Tuning a helical minibinder against Cas2

The target is Cas2, a CRISPR-associated protein that helps microbes store fragments of invading DNA. The site is a largely hydrophobic stretch of beta strands with its neighbouring loops, and the binder is a three-helix protein of 65 residues. All structures and binding effects described here come from computation rather than measurement.

Target sequence: MQTLVVYDIPSDKIRNRVAEACKDYGLDRIQWSAFLGELTHNRRGELALRLRRTLGREDGSIHIYPICDKDFGLRTEIGTLDPSRLARKGEGEGDTGEDPAAAGRA

Starting binder: SEDEEEARAAIRLAIRILLEYPDYRAEMLEILKEMAAAYKEGGPGSPEYKRTTERIARLGRKAAQ

Modelled complex:
């Protein structure tokens, strides 16, 4: 199943480790902080666990979207502490729905 | 950079379309695969990559009509 991974991580070190994890699982970069590729259900679960450990308690968010024509509802959101939830005051976030903390830091 | 901002906006639009417009998922997924190939071959500044961001924007307008 095609899987889209999108993240917003301030730390260069942690962000690079997330990118390397995505590459280790065979995903291809499509944008500075976005990867796409085919993962089985089990491999996607393994990647999610690795990304959770990689982020640890650092600031940031990671979203994993399994994309299929029939079942898009298996989205995985990763964030140890969601800064937007803790400090959310209606900042000008660019999403309108279920999107987590803003992915586009200045 | 403006290129980075355009690419980021394209990904955000693609996610919105994938979530909100099921009839366009297959077409959007094909564009995203081309985007990955273009990134790998020529990077985000290449003409091929820019064509994929334009296709995402066009599909988003079509879906929202």
């Amino acid at each position: 199943m095609q899987t889209l991974v999108v993240y917003d991580i301030p730390s260069d070190k942690i962000r690079n480790r997330v990118a390397e994890a995505c590459k280790d699982y065979g995903l291809d970069r499509i944008q500075w902080s976005a990867f796409l590729g085919e993962l089985t259900h089990n491999r996607r679960g393994e990647l999610a666990l690795r990304l959770r450990r990689t982020l640890g308690r650092e600031d940031g968010s990671i979203h994993i979207y399994p994309i299929c024509d029939k079942d898009f509802g298996l989205r995985t959101e990763i964030g140890t502490l969601d800064p937007s939830r803790l400090a959310r005051k209606g900042e000008g976030e660019g999403d309108t729905g279920e999107d987590p903390a803003a992915a586009g830091r200045a | 950079s403006e290129d980075e901002e355009e690419a980021r906006a394209a990904i955000r639009l693609a996610i919105r379309i994938l979530l909100e417009y099921p009839d366009y998922r297959a077409e959007m997924l094909e564009i995203l695969k081309e985007m990955a190939a273009a990134y790998k071959e020529g990077g985000p500044g290449s003409p091929e990559y820019k064509r994929t961001t334009e296709r995402i924007a066009r599909l988003g307008r079509k879906a929202a009509q």

Mutations are always in the binder. Each trial is compared with the parent sequence, the best design up to that point, which changes only when a variant improves on it.

1. Is Asp3Glu/Leu18Ile/Arg25Asp the better binder? Prediction: no, far worse. In the parent, Leu18 on helix 1 lies against target Ile67 and Phe72, Arg25 on helix 2 also leans on Phe72, and Asp3 only grazes target Trp32. The variant has no reliable bound structure. A short, charged aspartate probably covers an aromatic ring poorly, but the three effects cannot be separated.

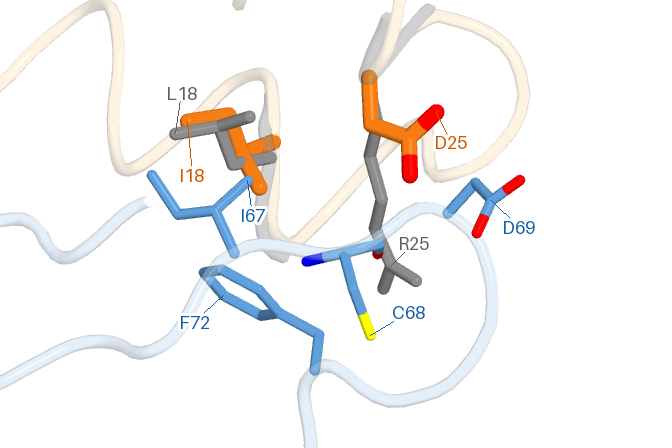
Arg25Asp and Leu18Ile on the parent pose near target Ile67 and Phe72, with old side chains gray, new ones orange and target residues blue. These views use one predicted model apiece and draw its polar contacts as dashes; the text goes by what most predictions agree on, which may be fewer bonds.

2. Would Tyr39Leu mature affinity? Prediction: no, it erodes affinity severely. Tyr39, on helix 2, spreads across target Arg29, Ile30 and Gln31, whereas the leucine variant cannot be placed with confidence. Hydrophobicity alone seems insufficient without the broad ring or its hydroxyl.

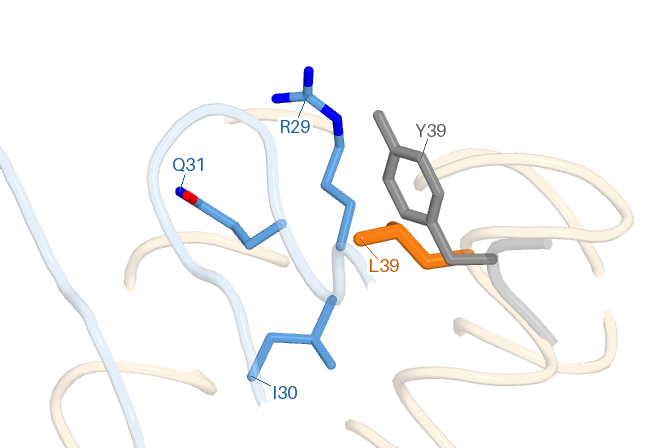
Tyr39Leu on the parent pose, beside target Arg29, Ile30 and Gln31.

3. Is Glu4Asp/Ile11Leu likely to gain or lose affinity? Prediction: neither; affinity probably holds. On helix 1, Glu4 rests on target Trp32, while Asp4 merely brushes Gln31. Leu11 keeps isoleucine's contact with target Val6 but exchanges Ile30 and Gln31 for Ala34. Binder Ala7 leaves Trp32 and binder Met35 reaches Ile30, so gains and losses may cancel.

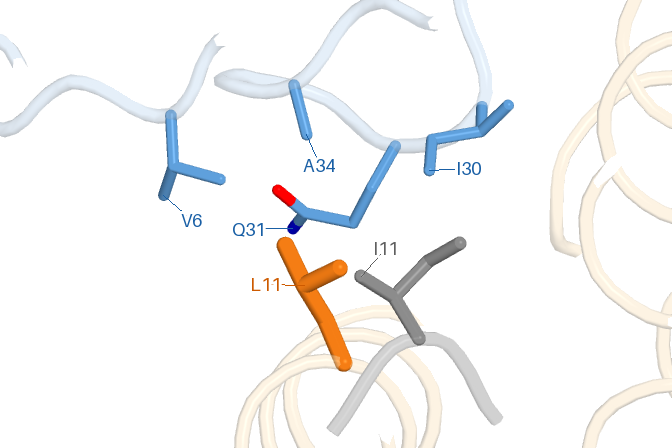
Ile11Leu among target Val6, Ile30, Gln31 and Ala34.

4. Does Tyr39Glu make a better binder? Prediction: no, much worse. Glutamate might be expected to pair with target Arg29, yet no dependable complex emerges. Like leucine, it lacks the flat surface tyrosine lays over Arg29 to Gln31, which suggests that the ring matters.

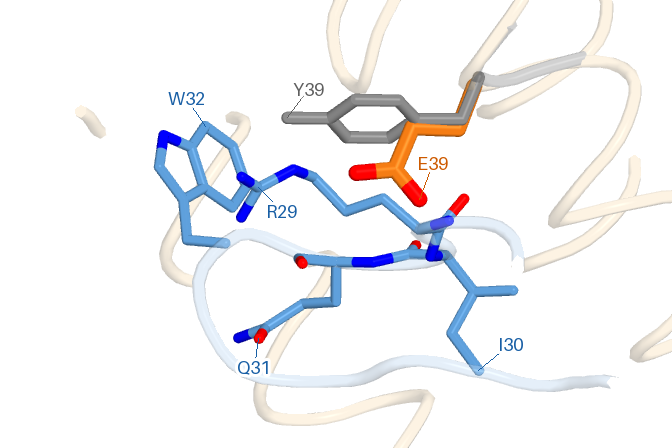
Tyr39Glu on the parent pose, beside target Arg29 through Trp32.

5. Would Arg8His/Leu29Ile be an affinity-maturing change? Prediction: no, affinity falls sharply. Arg8 on helix 1 touches Gly104 in the target's tail, and Leu29 on helix 2 sits against target Gln2 and Ile67. The variant's placement is uncertain. Isoleucine branches closer to the backbone and may fit Leu29's space badly, though histidine could equally be responsible.

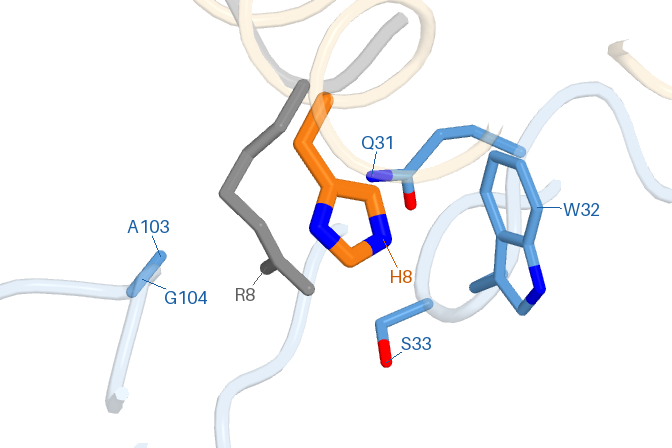
Arg8His on the parent pose, near target Gln31, Trp32 and Gly104.

6. Should Asp3Val/Ile15Met/Tyr49Phe gain or lose affinity? Prediction: likely to lose a great deal. Asp3 is peripheral, but Ile15 on helix 1 meets target Leu4, Val6 and Tyr65, and Tyr49 on helix 3 hydrogen-bonds to the backbone of target Ile30. No trustworthy pose results. Phenylalanine lacks the hydroxyl for that bond, a plausible cause that is not tested separately.

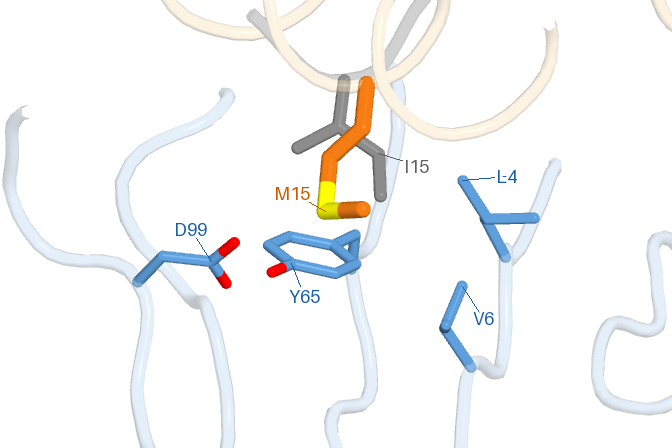
Ile15Met on the parent pose, facing target Leu4, Val6 and Tyr65.

7. Is the Arg8Asn variant the better binder? Prediction: yes, better. Arginine's contact with target Gly104 gives way to a hydrogen bond from Asn8 to target Gln31, although binder Ala7 slips off Trp32. A short amide bonding to a strand probably anchors helix 1 more firmly than a long side chain touching the tail. This variant becomes the parent sequence.

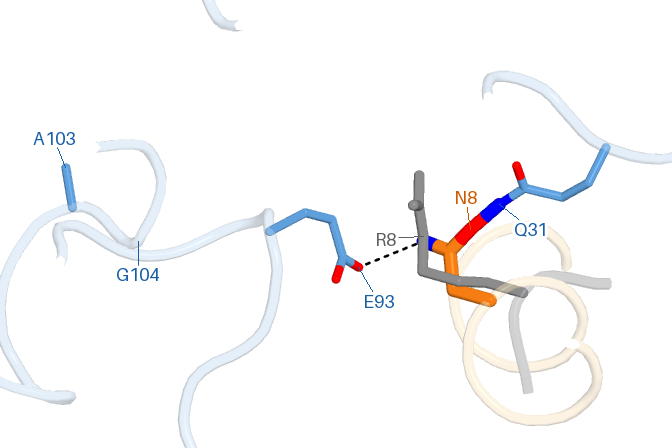
Arg8Asn with target Gln31 and Gly104.

8. Would Leu18Gln/Arg25Gly/Leu32Phe mature affinity? Prediction: no, it erodes affinity heavily. Leu18 and Arg25 normally cover the target's Ile67 and Phe72 loop, while Leu32 on helix 2 only skims target Ile30 and Leu36. The variant finds no convincing pose. Making one loop contact polar and deleting the other could explain this, as could crowding by phenylalanine.

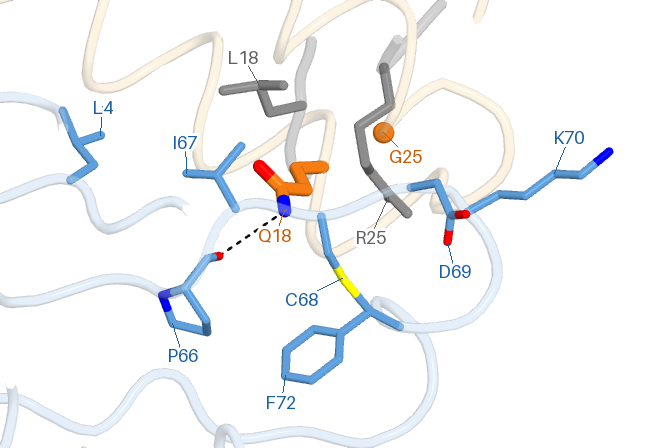
Arg25Gly and Leu18Gln near target Ile67, Asp69 and Phe72.

9. Is Asp23Glu/Lys33Leu likely to gain or lose affinity? Prediction: likely to gain. Both positions lie on helix 2, and neither acid at 23 touches the target consistently. Lys33 lies against target Gln2, whereas Leu33 settles on target Leu36. That nonpolar pairing is an attractive explanation, although it is not tested alone. Both mutations join the parent sequence.

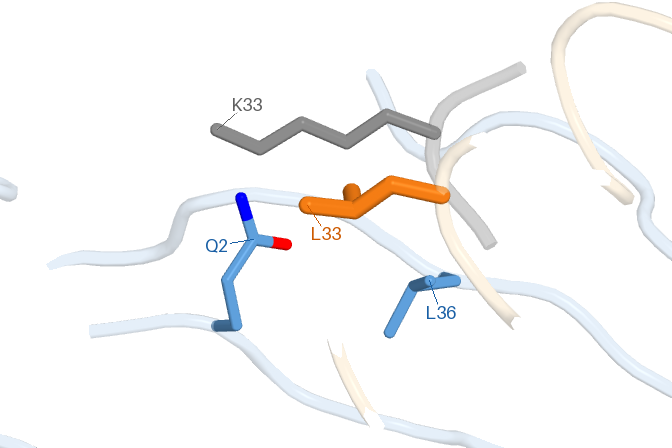
Lys33Leu beside target Gln2 and Leu36.

10. Does Leu18Glu/Arg25Met/Leu29Ala bind better? Prediction: no, far worse. In the parent, Leu18 and Leu29 both contact target Ile67, Leu29 also meets Gln2, and Arg25 rests on Phe72. No bound arrangement is credible for the variant. Charging one leucine position and shortening the other probably strips Ile67 of nonpolar cover, but individual contributions are unknown.

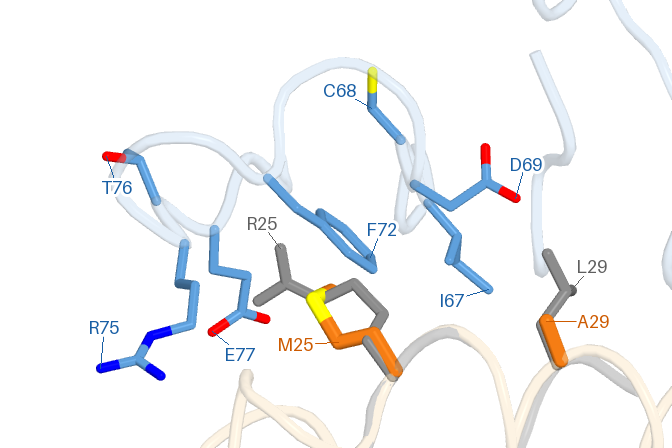
Arg25Met and Leu29Ala on the parent pose, near target Ile67, Phe72 and Arg75.

11. Would Ala36Arg count as affinity maturation? Prediction: no, affinity drops steeply. Ala36 on helix 2 fits against target Ile30. Arginine keeps that contact and reaches target Asp28, but the binder shifts and its Arg25 loses Phe72. The bulk appears to cost more than a nearby opposite charge can repay.

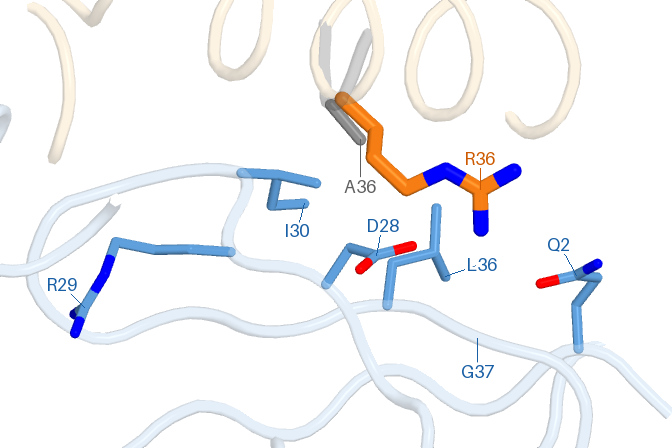
Ala36Arg near target Asp28 and Ile30, with the old binder overlaid on the new pose.

12. Should Glu23Arg/Ala36Pro/Tyr39Arg gain or lose affinity? Prediction: likely a large loss. Glu23 has no lasting target contact, but Ala36 and Tyr39 both lie on target Ile30, and the variant's binding mode is unresolved. Proline tends to disrupt helices, while Arg39 removes the ring and brings positive charge near target Arg29. Either might suffice.

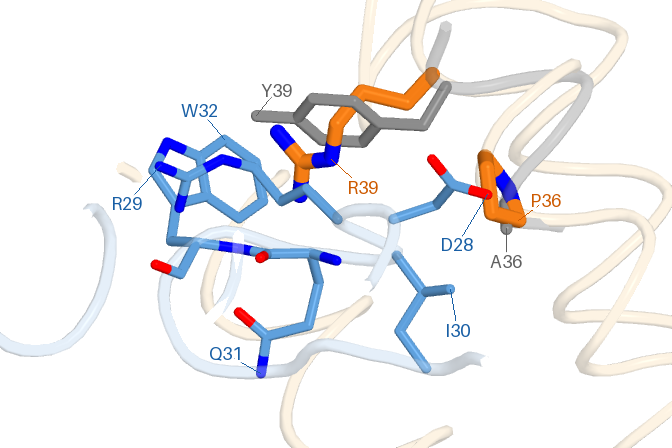
Tyr39Arg and Ala36Pro on the parent pose, beside target Asp28 through Trp32.

13. Is Ile11Val the better binder? Prediction: no, comparable. Ile11 now contacts target Val6, Ile30, Gln31 and Ala34, while the smaller valine only grazes the first three. Binder Met35 replaces Ala36 against Ile30. As in trial 3, the interface seems able to adjust around a similar aliphatic residue.

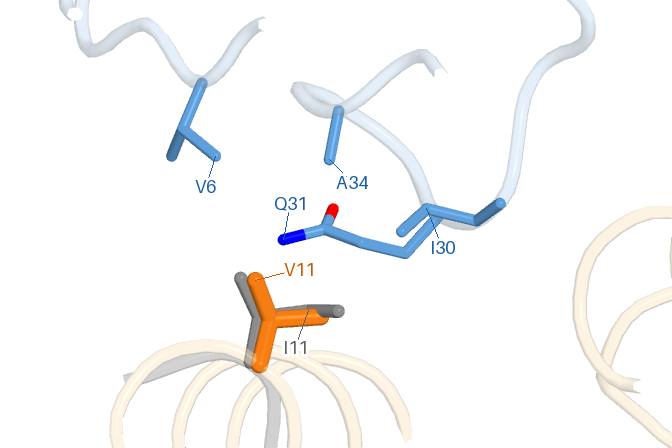
Ile11Val among target Val6, Ile30, Gln31 and Ala34.

14. Would Leu29Trp mature affinity? Prediction: no, it erodes affinity greatly. Tryptophan retains leucine's contacts with target Gln2 and Ile67 and adds Leu36, but binder Leu33 loses its own hold on Leu36. The large ring may crowd out its neighbour, so an added contact need not mean a better fit.

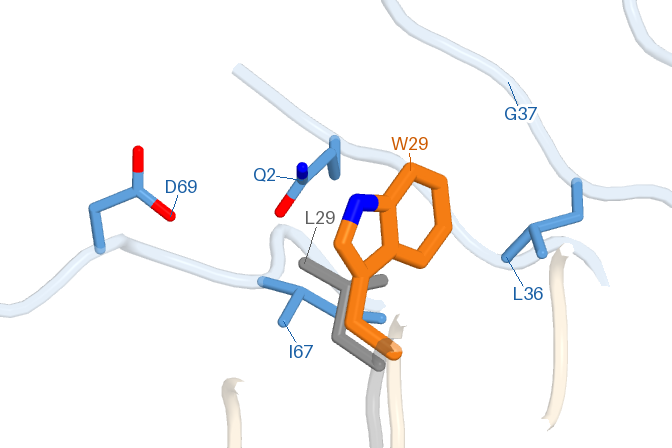
Leu29Trp among target Gln2, Leu36 and Ile67.

15. Is Pro22Gln likely to gain or lose affinity? Prediction: neither; affinity probably stays level. Pro22, at the start of helix 2, has no regular target partner, and glutamine only brushes target Lys70 and Asp71. Such glancing polar contacts probably add little.

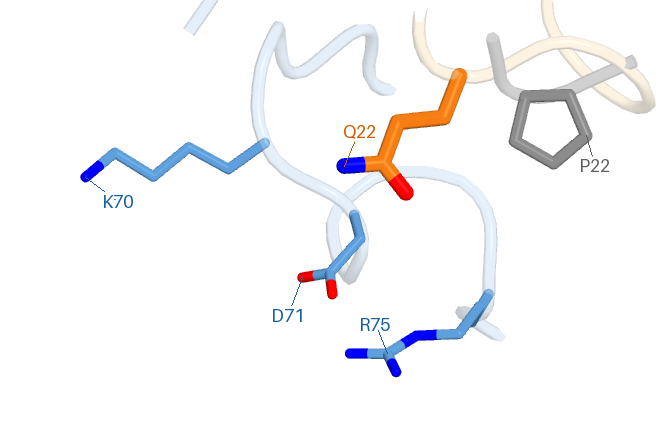
Pro22Gln near target Lys70, Asp71 and Arg75.

16. Is Asp3Met/Ile11Val/Ile15Val the better binder? Prediction: yes, better. Met3, like aspartate, just grazes target Trp32. Val11 keeps target Val6 and Gln31 but gives up Ile30 and Ala34, and Val15 keeps Tyr65 but releases Leu4 and Val6. Binder Met35 again replaces Ala36 on Ile30. These contacts do not explain the gain. Ile11Val alone is predicted neutral, so one of the other mutations or their combination is presumably involved. All three are kept.

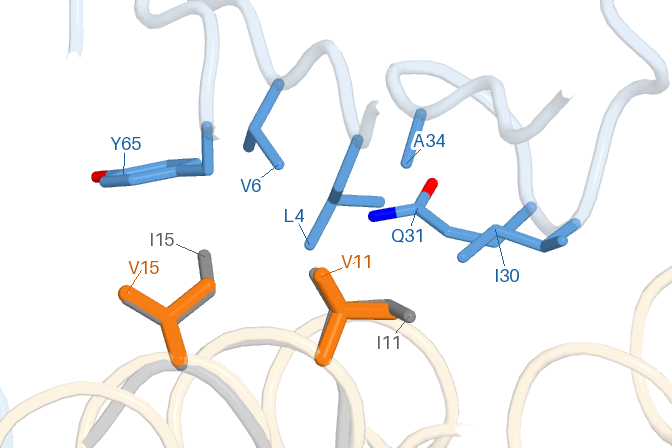
Ile11Val and Ile15Val near target Val6, Gln31 and Tyr65, with the old binder overlaid on the new pose.

The best design overall carries Asp3Met/Arg8Asn/Ile11Val/Ile15Val/Asp23Glu/Lys33Leu. It is predicted to bind far better than the starting binder, through a confidently modelled interface.

Final binder: SEMEEEANAAVRLAVRILLEYPEYRAEMLEILLEMAAAYKEGGPGSPEYKRTTERIARLGRKAAQ

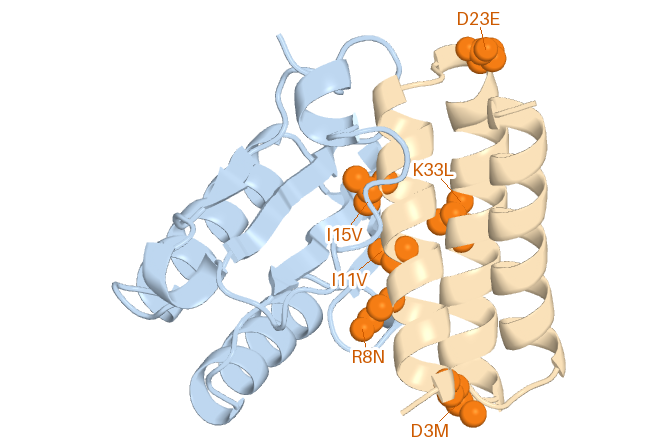
The final complex, with the target pale blue, the binder pale orange and side chains that differ from the start shown as orange spheres.

Against this target, the predictions favor closely fitted nonpolar side chains supported by well-placed hydrogen bonds. Around target Arg29 to Gln31, they favor tyrosine at binder position 39, a short amide at 8 to bond with Gln31, and a small residue at 36. Tyr49 bonds to the Ile30 backbone and Met35 covers Ile30, while binder Glu4, Ala7 and Pro44 lie against target Trp32.

Across the strands, modest aliphatic residues suit binder positions 11 and 15, facing target Val6 and Tyr65, and leucines suit 29 and 33, facing Gln2, Ile67 and Leu36. Binder Leu18, Leu19 and Arg25 cover the Phe72 loop and appear worth preserving, although 18 and 25 are only changed together and 19 is never varied.

The clearest things to avoid, according to the predictions, are giving up the Tyr39 ring and forcing bulk into positions 29 or 36. With less certainty, they also disfavor polar or charged residues at 18, proline within helix 2 and loss of the Tyr49 hydroxyl.